# Shaping an antibody to an acidic protein surface

A surface that mixes carboxylates with aromatic rings poses a chemical dilemma. Covering the rings is usually favorable, but it also strips water from the neighboring acids, which then need other partners. The site studied here, on a bacterial periplasmic divalent cation tolerance protein, presented this problem to an antibody Fv. All structures and statements about binding below came from computation, and none from experiment.

Target sequence: MPAEQYMVYCTCPDETVAREVAGNLVERRLAACVNIVPGLTSVFFWEGEAQAEPEVLLLIKTSASAYPALEQAILELHPYELPEIVGVPLEKGLPGFLHWIHMETRGEAQDDDTEEDASDPHTR

Starting antibody: VH: QVQLVQSGAEVKKPGASVKVSCKASGYGVTNAIINWVRQAPGQGLEWMGEIRFINGKTYYDEKFQGRVTMTRDTSISTAYMELSRLRSDDTAVYYCARIGLPFEGSFAYWGQGTTVTVSS VL: DIQMTQSPSFLSASVGDRVTITCRASQSINNYLAWYQQKPEKAPKRLIYKASRLGSGVPSRFSGSGSGTEFTLTISSLQPEDFATYYCQQYYNLPRTFGQGTKLEIK

Here is the predicted structure of the unmutated complex.
Amino acid sequence: MPAEQYMVYCTCPDETVAREVAGNLVERRLAACVNIVPGLTSVFFWEGEAQAEPEVLLLIKTSASAYPALEQAILELHPYELPEIVGVPLEKGLPGFLHWIHMETRGEAQDDDTEEDASDPHTR
Amino acid sequence: QVQLVQSGAEVKKPGASVKVSCKASGYGVTNAIINWVRQAPGQGLEWMGEIRFINGKTYYDEKFQGRVTMTRDTSISTAYMELSRLRSDDTAVYYCARIGLPFEGSFAYWGQGTTVTVSS
Amino acid sequence: DIQMTQSPSFLSASVGDRVTITCRASQSINNYLAWYQQKPEKAPKRLIYKASRLGSGVPSRFSGSGSGTEFTLTISSLQPEDFATYYCQQYYNLPRTFGQGTKLEIK
Repeated sequence: MPAEQYMVYCTCPDETVAREVAGNLVERRLAACVNIVPGLTSVFFWEGEAQAEPEVLLLIKTSASAYPALEQAILELHPYELPEIVGVPLEKGLPGFLHWIHMETRGEAQDDDTEEDASDPHTR
Repeated sequence: QVQLVQSGAEVKKPGASVKVSCKASGYGVTNAIINWVRQAPGQGLEWMGEIRFINGKTYYDEKFQGRVTMTRDTSISTAYMELSRLRSDDTAVYYCARIGLPFEGSFAYWGQGTTVTVSS
Repeated sequence: DIQMTQSPSFLSASVGDRVTITCRASQSINNYLAWYQQKPEKAPKRLIYKASRLGSGVPSRFSGSGSGTEFTLTISSLQPEDFATYYCQQYYNLPRTFGQGTKLEIK
């Protein structure tokens, strides 16, 4: 069965960008939750030399249906040409938590959403 | 190799508009972020704004908001900067610049510049 | 907006001299600071990025240092081709801003 929930990894140059991206994704209902993890070092080749750059890691909980809009939202805010945006399907998880991710990532709140469909935030 | 090639010099009258092109080539051009920077004669560098190729998203410096429009045509890998309601103090060399890849935001690559002269 | 202030605005020096140019930001920009060299009627060329990283093909006599609000470009032994105008630029946030420039001329 195709995965309905994803963990998306995104790297940012610093905590300021990380907080801006994370806040935007949650406010727009494109992510249920974003962990901001400092202390990342990225090692890669560029122009024939190994580079080592401090960065910040975002762990983004989202749904397959929200992912296209999530990617575009990151591109609006992210300062890099090619930001790291990589999704891993959540094959297993606590069912209530996976359901909460689904319910929280239906996009920006709509006026006709019923209160009975409100997600349970206890898993944060 | 990344390369930026700009359109030729322009002479305009006050009140007109100018549209400068910047053709990008090289690695990763579909993800490019193109910045526009101008330089009046004998003056320093002045950032005008940026455009992201993949989605057309723009950010403009407040000084130019309302007069500048940045666009791109992905089919020919070309960015455009249009400045309207030109004044004599818009006389400058206009550069496009591209940020470095993959985790770098400084202007690694520059076009050759386009001279725009605004005179009555 | 983050203001970038260079000093000096004008510098006269001889081939072989060691020169320094400073750049001050009005607020912390971490290390998101670049230095560009511009010769007359030419596009700028990036020398330094991330405050201290040498651009591709840039001679090792160029070095950059600093973080936060204070930054320095150093040329350890001036060569004839180094007489140019130098600009610092922050890329910490939008809008991007440049220093006013430092013109380095032969004494």

HC and LC denote the antibody's heavy and light chains, each numbered sequentially. Every round was built on and compared with the working design, the best one up to that point.

## The loop around target Glu81

Round 1 swapped HC Ile99 to His and HC Phe103 to Asp, both in CDR-H3, and was predicted to diminish binding greatly. Ile99 had rested against target Tyr80 and Glu81, and Phe103 against target Phe44 and Tyr80. The variant could not be placed reliably on the target. Losing nonpolar cover while adding an acid near glutamates was a plausible cause, though neither swap was tested alone.

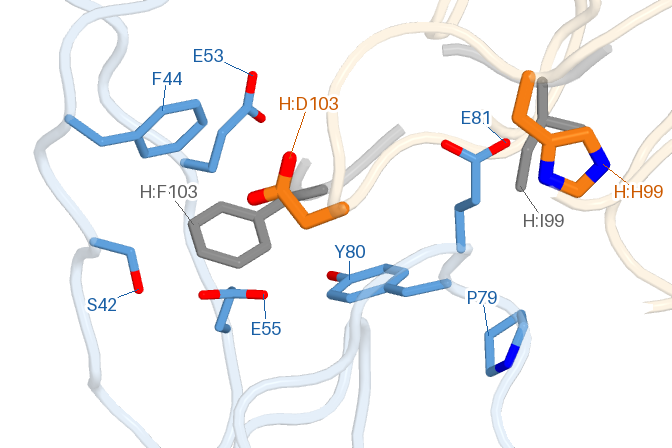
HC Ile99 to His and Phe103 to Asp near target Phe44, Tyr80 and Glu81, with old side chains gray, new ones orange and target residues blue. Each close-up shows one of several predicted models, with close polar atoms joined by dashes; a bond that most other predictions lack is treated as absent in the text.

In round 2, HC Ile33 to His and LC Arg53 to His were together predicted to diminish binding. Ile33, in CDR-H1, had lain against target Glu81 and made a backbone hydrogen bond with it. Arg53, in CDR-L2, had formed a salt bridge with target Glu53 and hydrogen bonds to target Gln51 and the Ala52 backbone. No dependable model emerged, but histidine, mostly uncharged at neutral pH, may have served poorly in either role.

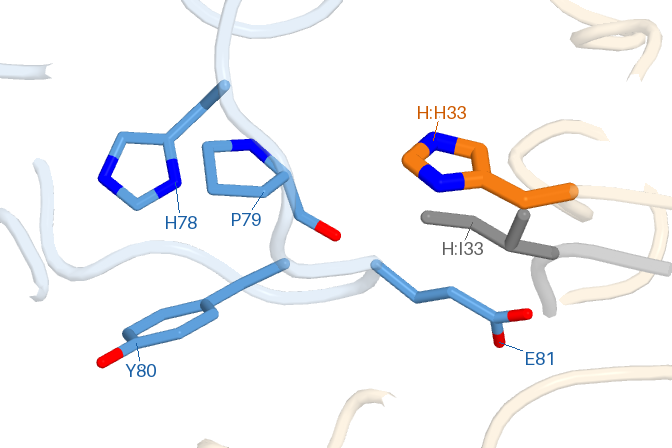
HC Ile33 to His beside target His78, Pro79, Tyr80 and Glu81.

Round 3 combined HC Asn31 to Leu with HC Arg52 to Thr, and predicted binding diminished sharply. Asn31, in CDR-H1, had only grazed target Glu81 and Leu82. Arg52, in CDR-H2, had donated hydrogen bonds to the backbone of target Leu75, His78, Tyr80 and Glu81, where a helix gave way to a loop. The new arrangement was uncertain, but threonine was probably too short to reach those carbonyls.

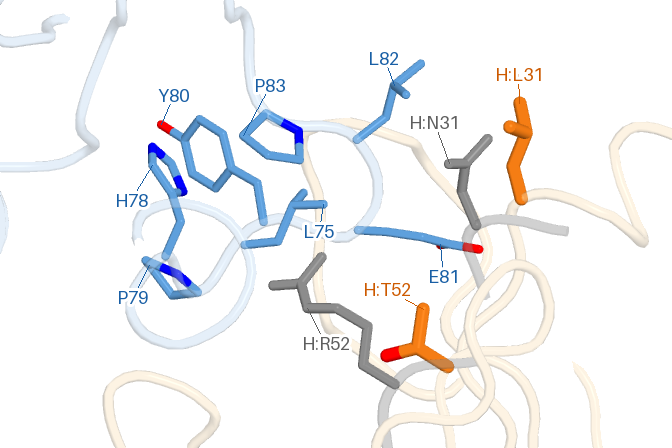
HC Asn31 to Leu and Arg52 to Thr near target Leu75, His78, Glu81 and Leu82.

HC Leu101 to Pro, in round 4, was predicted to boost binding and became the first swap carried forward. This CDR-H3 leucine had touched target Trp46 and Glu81 and made a backbone hydrogen bond to Trp46. Proline kept only the packing against Trp46, so the contacts did not explain the gain. Its ring may have stiffened the loop in a useful shape.

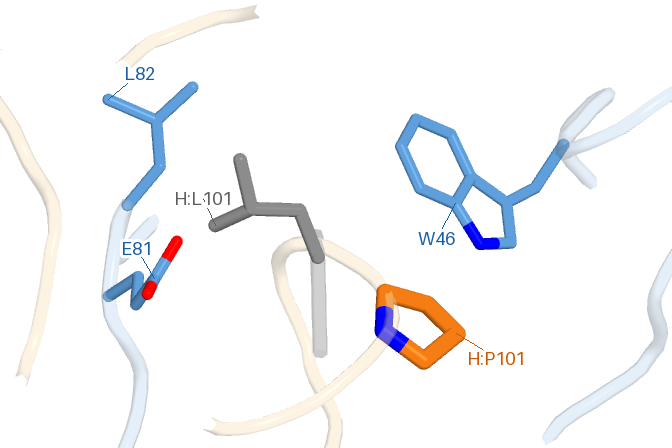
HC Leu101 to Pro with target Trp46, Glu81 and Leu82.

Round 5 changed HC Asn31 to His and HC Ala32 to Arg, a pair predicted to diminish binding severely. Both original CDR-H1 residues had made only glancing contact with target Glu81, and the variant's position could not be established. Arginine may have crowded a space suited to alanine. A nearby acid evidently did not guarantee that added positive charge would help.

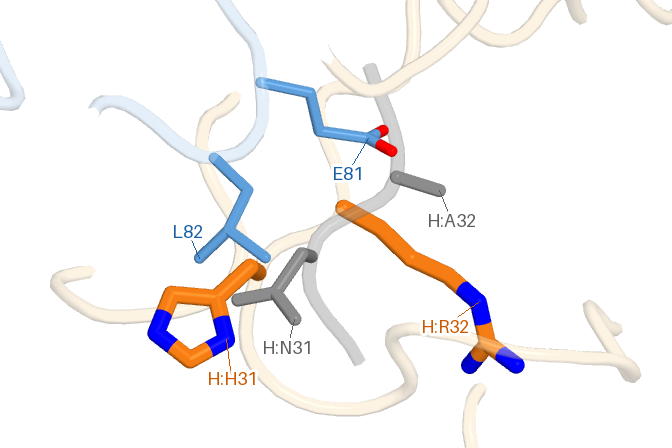
HC Asn31 to His and Ala32 to Arg beside target Glu81 and Leu82.

## The rim and the end of the target helix

In round 6, LC Asn30 to Ile left predicted binding about the same and was not kept. Asparagine at this CDR-L1 position had brushed target Asp14, whereas isoleucine settled against it. A hydrocarbon offers little to a carboxylate, which may be why closer contact brought no benefit.

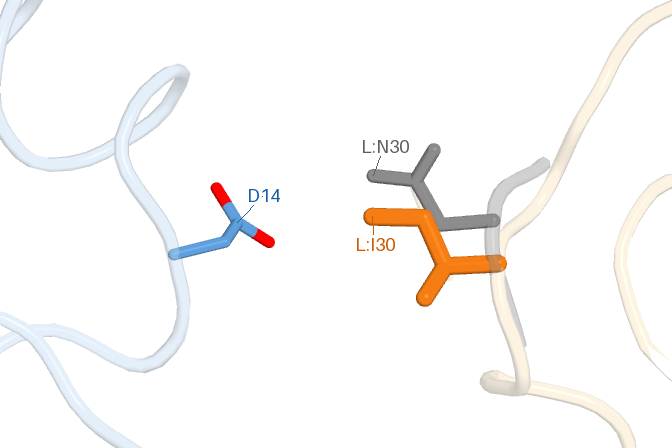
LC Asn30 to Ile next to target Asp14.

Round 7 paired HC Arg52 to His with HC Pro102 to Met and was predicted to diminish binding greatly. It removed the arginine that bonded to the target backbone at the helix end, along with a CDR-H3 proline that lay on target Trp46. With no trustworthy model, the cause remained open, although histidine's shorter reach and weaker charge fitted the reasoning of round 3.

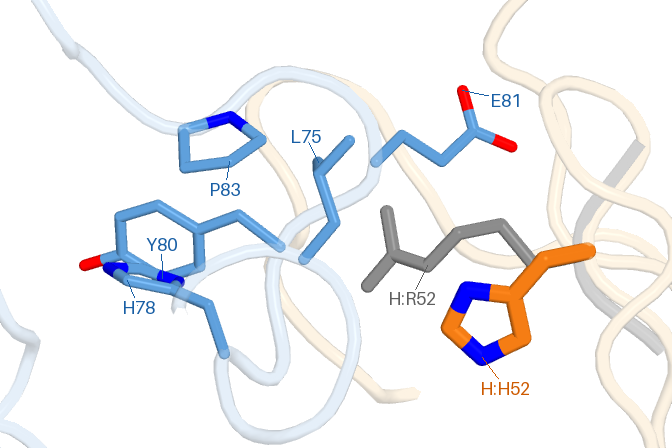
HC Arg52 to His, laid onto the earlier design's pose, near target Leu75, His78, Tyr80 and Glu81.

HC Tyr59 to Phe, in round 8, was predicted to leave binding essentially unchanged, and tyrosine stayed. Without its hydroxyl, this CDR-H2 residue lost a hydrogen bond to the backbone of target Glu76 and had no lasting contact with the target. That bond apparently contributed little, perhaps because water could replace it.

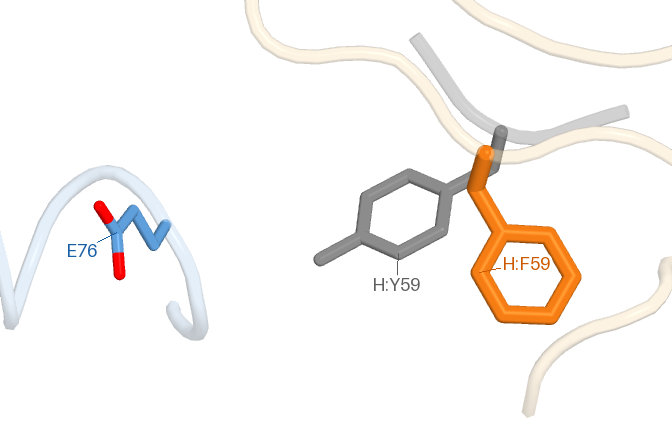
HC Tyr59 to Phe beside target Glu76.

## The aromatic patch and its surroundings

Round 9 swapped HC Phe103 to Arg, which was predicted to boost binding and entered the working design. Arginine preserved the packing against target Phe44 and Tyr80 while adding a hydrogen bond to target Ser42 and salt bridges to target Glu55 and Glu84. Elsewhere, LC Arg53 picked up a hydrogen bond to the backbone of target Ala52. Arginine seemed to suit both features of this patch, with a stem that could lie along the rings and a charged tip that could reach the acids.

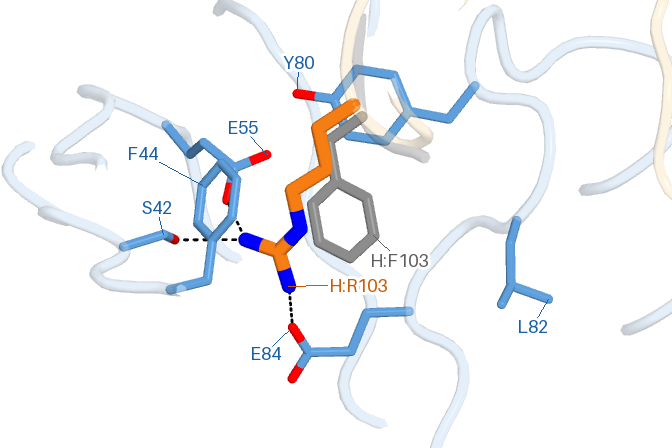
HC Phe103 to Arg among target Ser42, Phe44, Glu55, Tyr80 and Glu84.

With HC Asn55 to Asp and HC Arg98 to Gly in round 10, predicted binding diminished steeply. Arg98, in CDR-H3, had formed a salt bridge with target Glu81, while Asn55, in CDR-H2, had skimmed target Gln72, Leu75 and Glu76. The variant found no convincing fit. Losing the salt bridge, loosening the loop with glycine and bringing an acid near Glu76 could each have contributed.

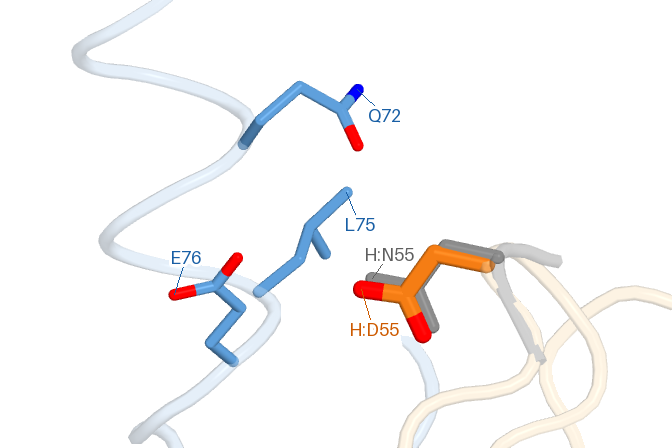
HC Asn55 to Asp, superimposed on the earlier design's pose, near target Gln72, Leu75 and Glu76.

Round 11 introduced HC Asn31 to Tyr and HC Pro102 to Ile, a pair predicted to boost binding, and both were retained. Tyrosine lay against target Glu81 and Leu82, which asparagine had scarcely reached. Isoleucine kept the contact with target Trp46 and extended it to target Phe44 and Leu82. The broader packing probably outweighed a lost hydrogen bond from LC Tyr92 to target Thr16, although the credit could not be divided between the swaps.

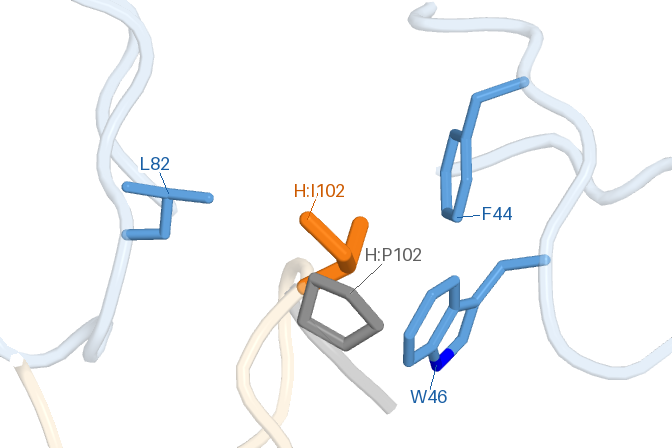
HC Pro102 to Ile with target Phe44, Trp46 and Leu82.

In round 12, HC Arg52 to Lys and HC Gly105 to Ile boosted predicted binding and joined the working design. Arginine had been bonding to the backbone of target Leu75, His78 and Tyr80, and lysine instead engaged that of Leu75, Glu76 and His78, keeping a long, positive donor at the helix end. In CDR-H3, isoleucine reached target Pro13, Pro79 and Tyr80, where glycine had made no sustained contact. Either swap might have supplied the gain, which came even though HC Glu104 now sat near the similarly charged target Glu47.

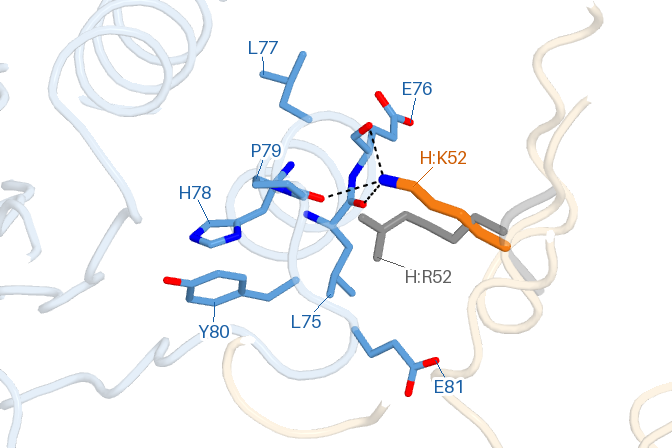
HC Arg52 to Lys beside target Leu75, Glu76, His78 and Tyr80.

Round 13 changed HC Pro101 to Leu and HC Arg103 to Phe, restoring the starting residues, and was predicted to diminish binding. Leucine kept a backbone hydrogen bond with target Leu82 but leaned on that residue instead of target Trp46. Phenylalanine covered the same target residues as arginine without the salt bridges to Glu55 and Glu84. HC Ile102 also traded target Phe44 for Leu82, while HC Tyr27 and Lys57 lost contact with target Trp46 and Glu76, respectively. The result agreed with rounds 4 and 9.

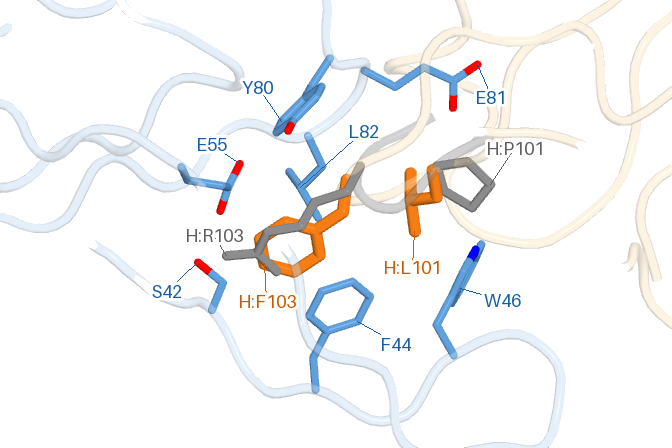
HC Pro101 to Leu and Arg103 to Phe near target Phe44, Trp46, Glu55, Tyr80 and Leu82.

HC Gly28 to Leu and HC Glu104 to Asp, in round 14, were predicted to boost binding and were carried forward. In CDR-H1, position 28 merely exchanged a faint contact with target Glu81 for one with Leu82. The shorter Asp104 grazed target Tyr80 and no longer sat close to target Glu47. Reduced repulsion was a possible explanation, though it was not isolated. The gain came despite lost hydrogen bonds between HC Pro101 and target Leu82 and between HC Tyr109 and target Glu47.

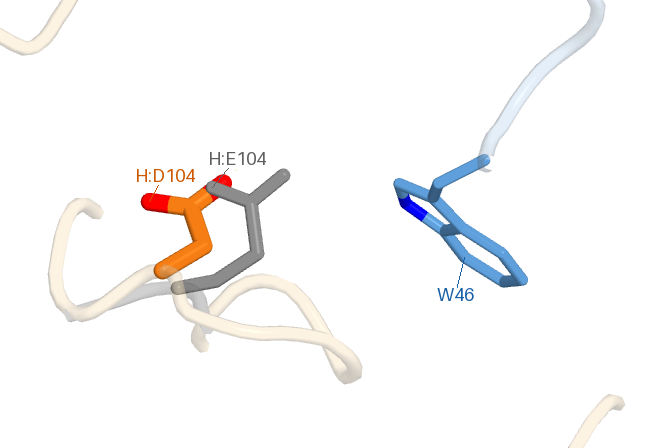
HC Glu104 to Asp, shown with target Trp46.

Round 15 combined HC Arg103 to Leu with LC Leu94 to Asn, and predicted binding diminished. Leucine at HC 103 still touched target Phe44, Glu55 and Tyr80 but could form no salt bridges. In CDR-L3, asparagine gave up the contact of Leu94 with target His122. Given round 9, the missing charge was the likelier cause.

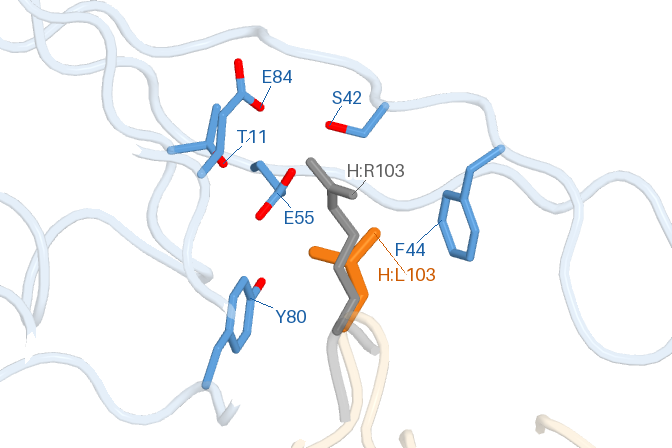
HC Arg103 to Leu among target Phe44, Glu55, Tyr80 and Glu84.

## The target's C-terminal tail

In round 16, LC Leu94 to Asp made no appreciable difference to predicted binding and was not adopted. Contact with target His122 again disappeared, while hydrogen bonds appeared from HC Tyr59 to the target Glu76 backbone and from LC Arg53 to target Gln51. The His122 contact seemed dispensable or easily offset, supporting the reading of round 15.

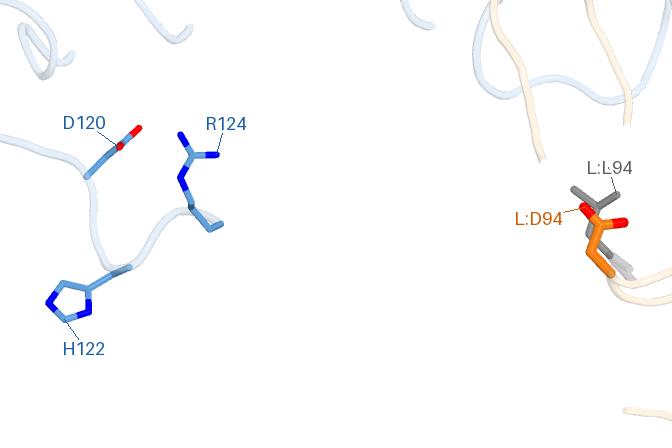
LC Leu94 to Asp near target Asp120, His122 and Arg124.

Round 17 swapped LC Tyr92 to Asn and LC Asn93 to Ser, and binding was predicted to hold about level, so the working design stood. Tyr92 had rested on target Arg124 and made a backbone hydrogen bond to it, while Asn93 had lightly touched target Thr123 and Arg124. Neither replacement stayed in contact, suggesting that this part of CDR-L3 gained little from the possibly mobile tail.

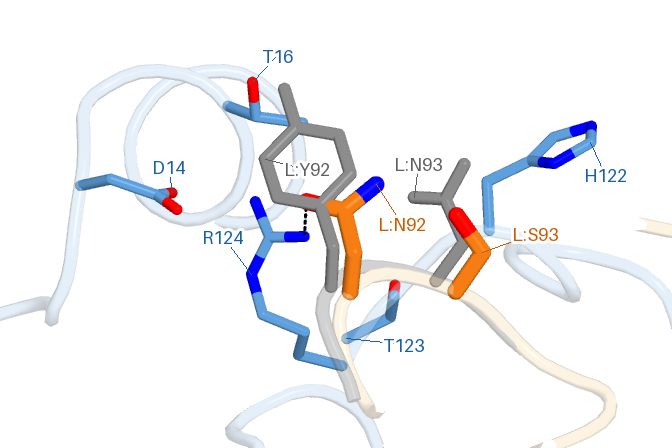
LC Tyr92 to Asn and Asn93 to Ser near target Asp14, Thr16, Thr123 and Arg124.

## The whole interface

The best design overall came from round 14: VH: QVQLVQSGAEVKKPGASVKVSCKASGYLVTYAIINWVRQAPGQGLEWMGEIKFINGKTYYDEKFQGRVTMTRDTSISTAYMELSRLRSDDTAVYYCARIGPIRDISFAYWGQGTTVTVSS VL: DIQMTQSPSFLSASVGDRVTITCRASQSINNYLAWYQQKPEKAPKRLIYKASRLGSGVPSRFSGSGSGTEFTLTISSLQPEDFATYYCQQYYNLPRTFGQGTKLEIK

It carried HC Leu28, Tyr31, Lys52, Pro101, Ile102, Arg103, Asp104 and Ile105, with the LC unchanged. Together these swaps were predicted to boost binding greatly over the start, and the interface was modelled with confidence.

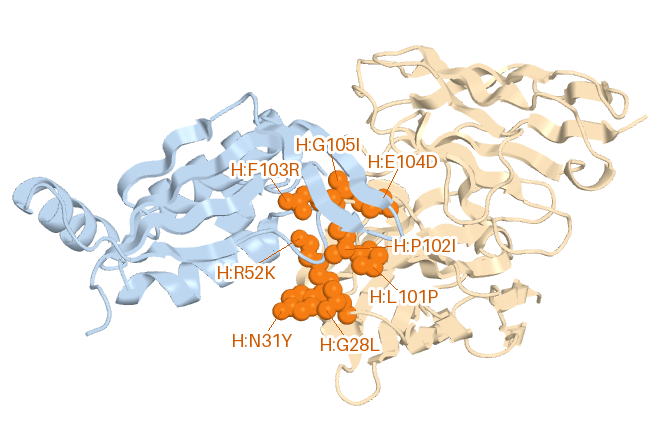
The whole final complex, with the target pale blue, the antibody pale orange and side chains that differ from the start as orange spheres.

The predictions favored a binder that covered the target's rings while giving nearby acids a charged partner. The clearest case was arginine at HC 103, which lay on target Phe44 and Tyr80 and paired with Glu55 and Glu84. Proline at HC 101, against target Trp46, was also favored on its own. Paired swaps supported an aromatic residue at HC 31, branched nonpolar residues at HC 102 and 105, and a long, positive donor at HC 52. The best model also retained HC Ile33, Arg98 and Ile99 around target Glu81, and LC Lys50 and Arg53 opposite target Glu53.

The predictions disfavored variants that removed positive charge at HC 52, 98 or 103, put histidine at HC 33 or 99, or put arginine at HC 32, although most of this evidence came from paired swaps. They also suggested keeping acids away from target Glu47. Changes at LC 30, LC 92 to 94 and the HC Tyr59 hydroxyl mattered little, so the predicted gains lay mainly in fitting the HC loops to the aromatic patch and its bordering glutamates.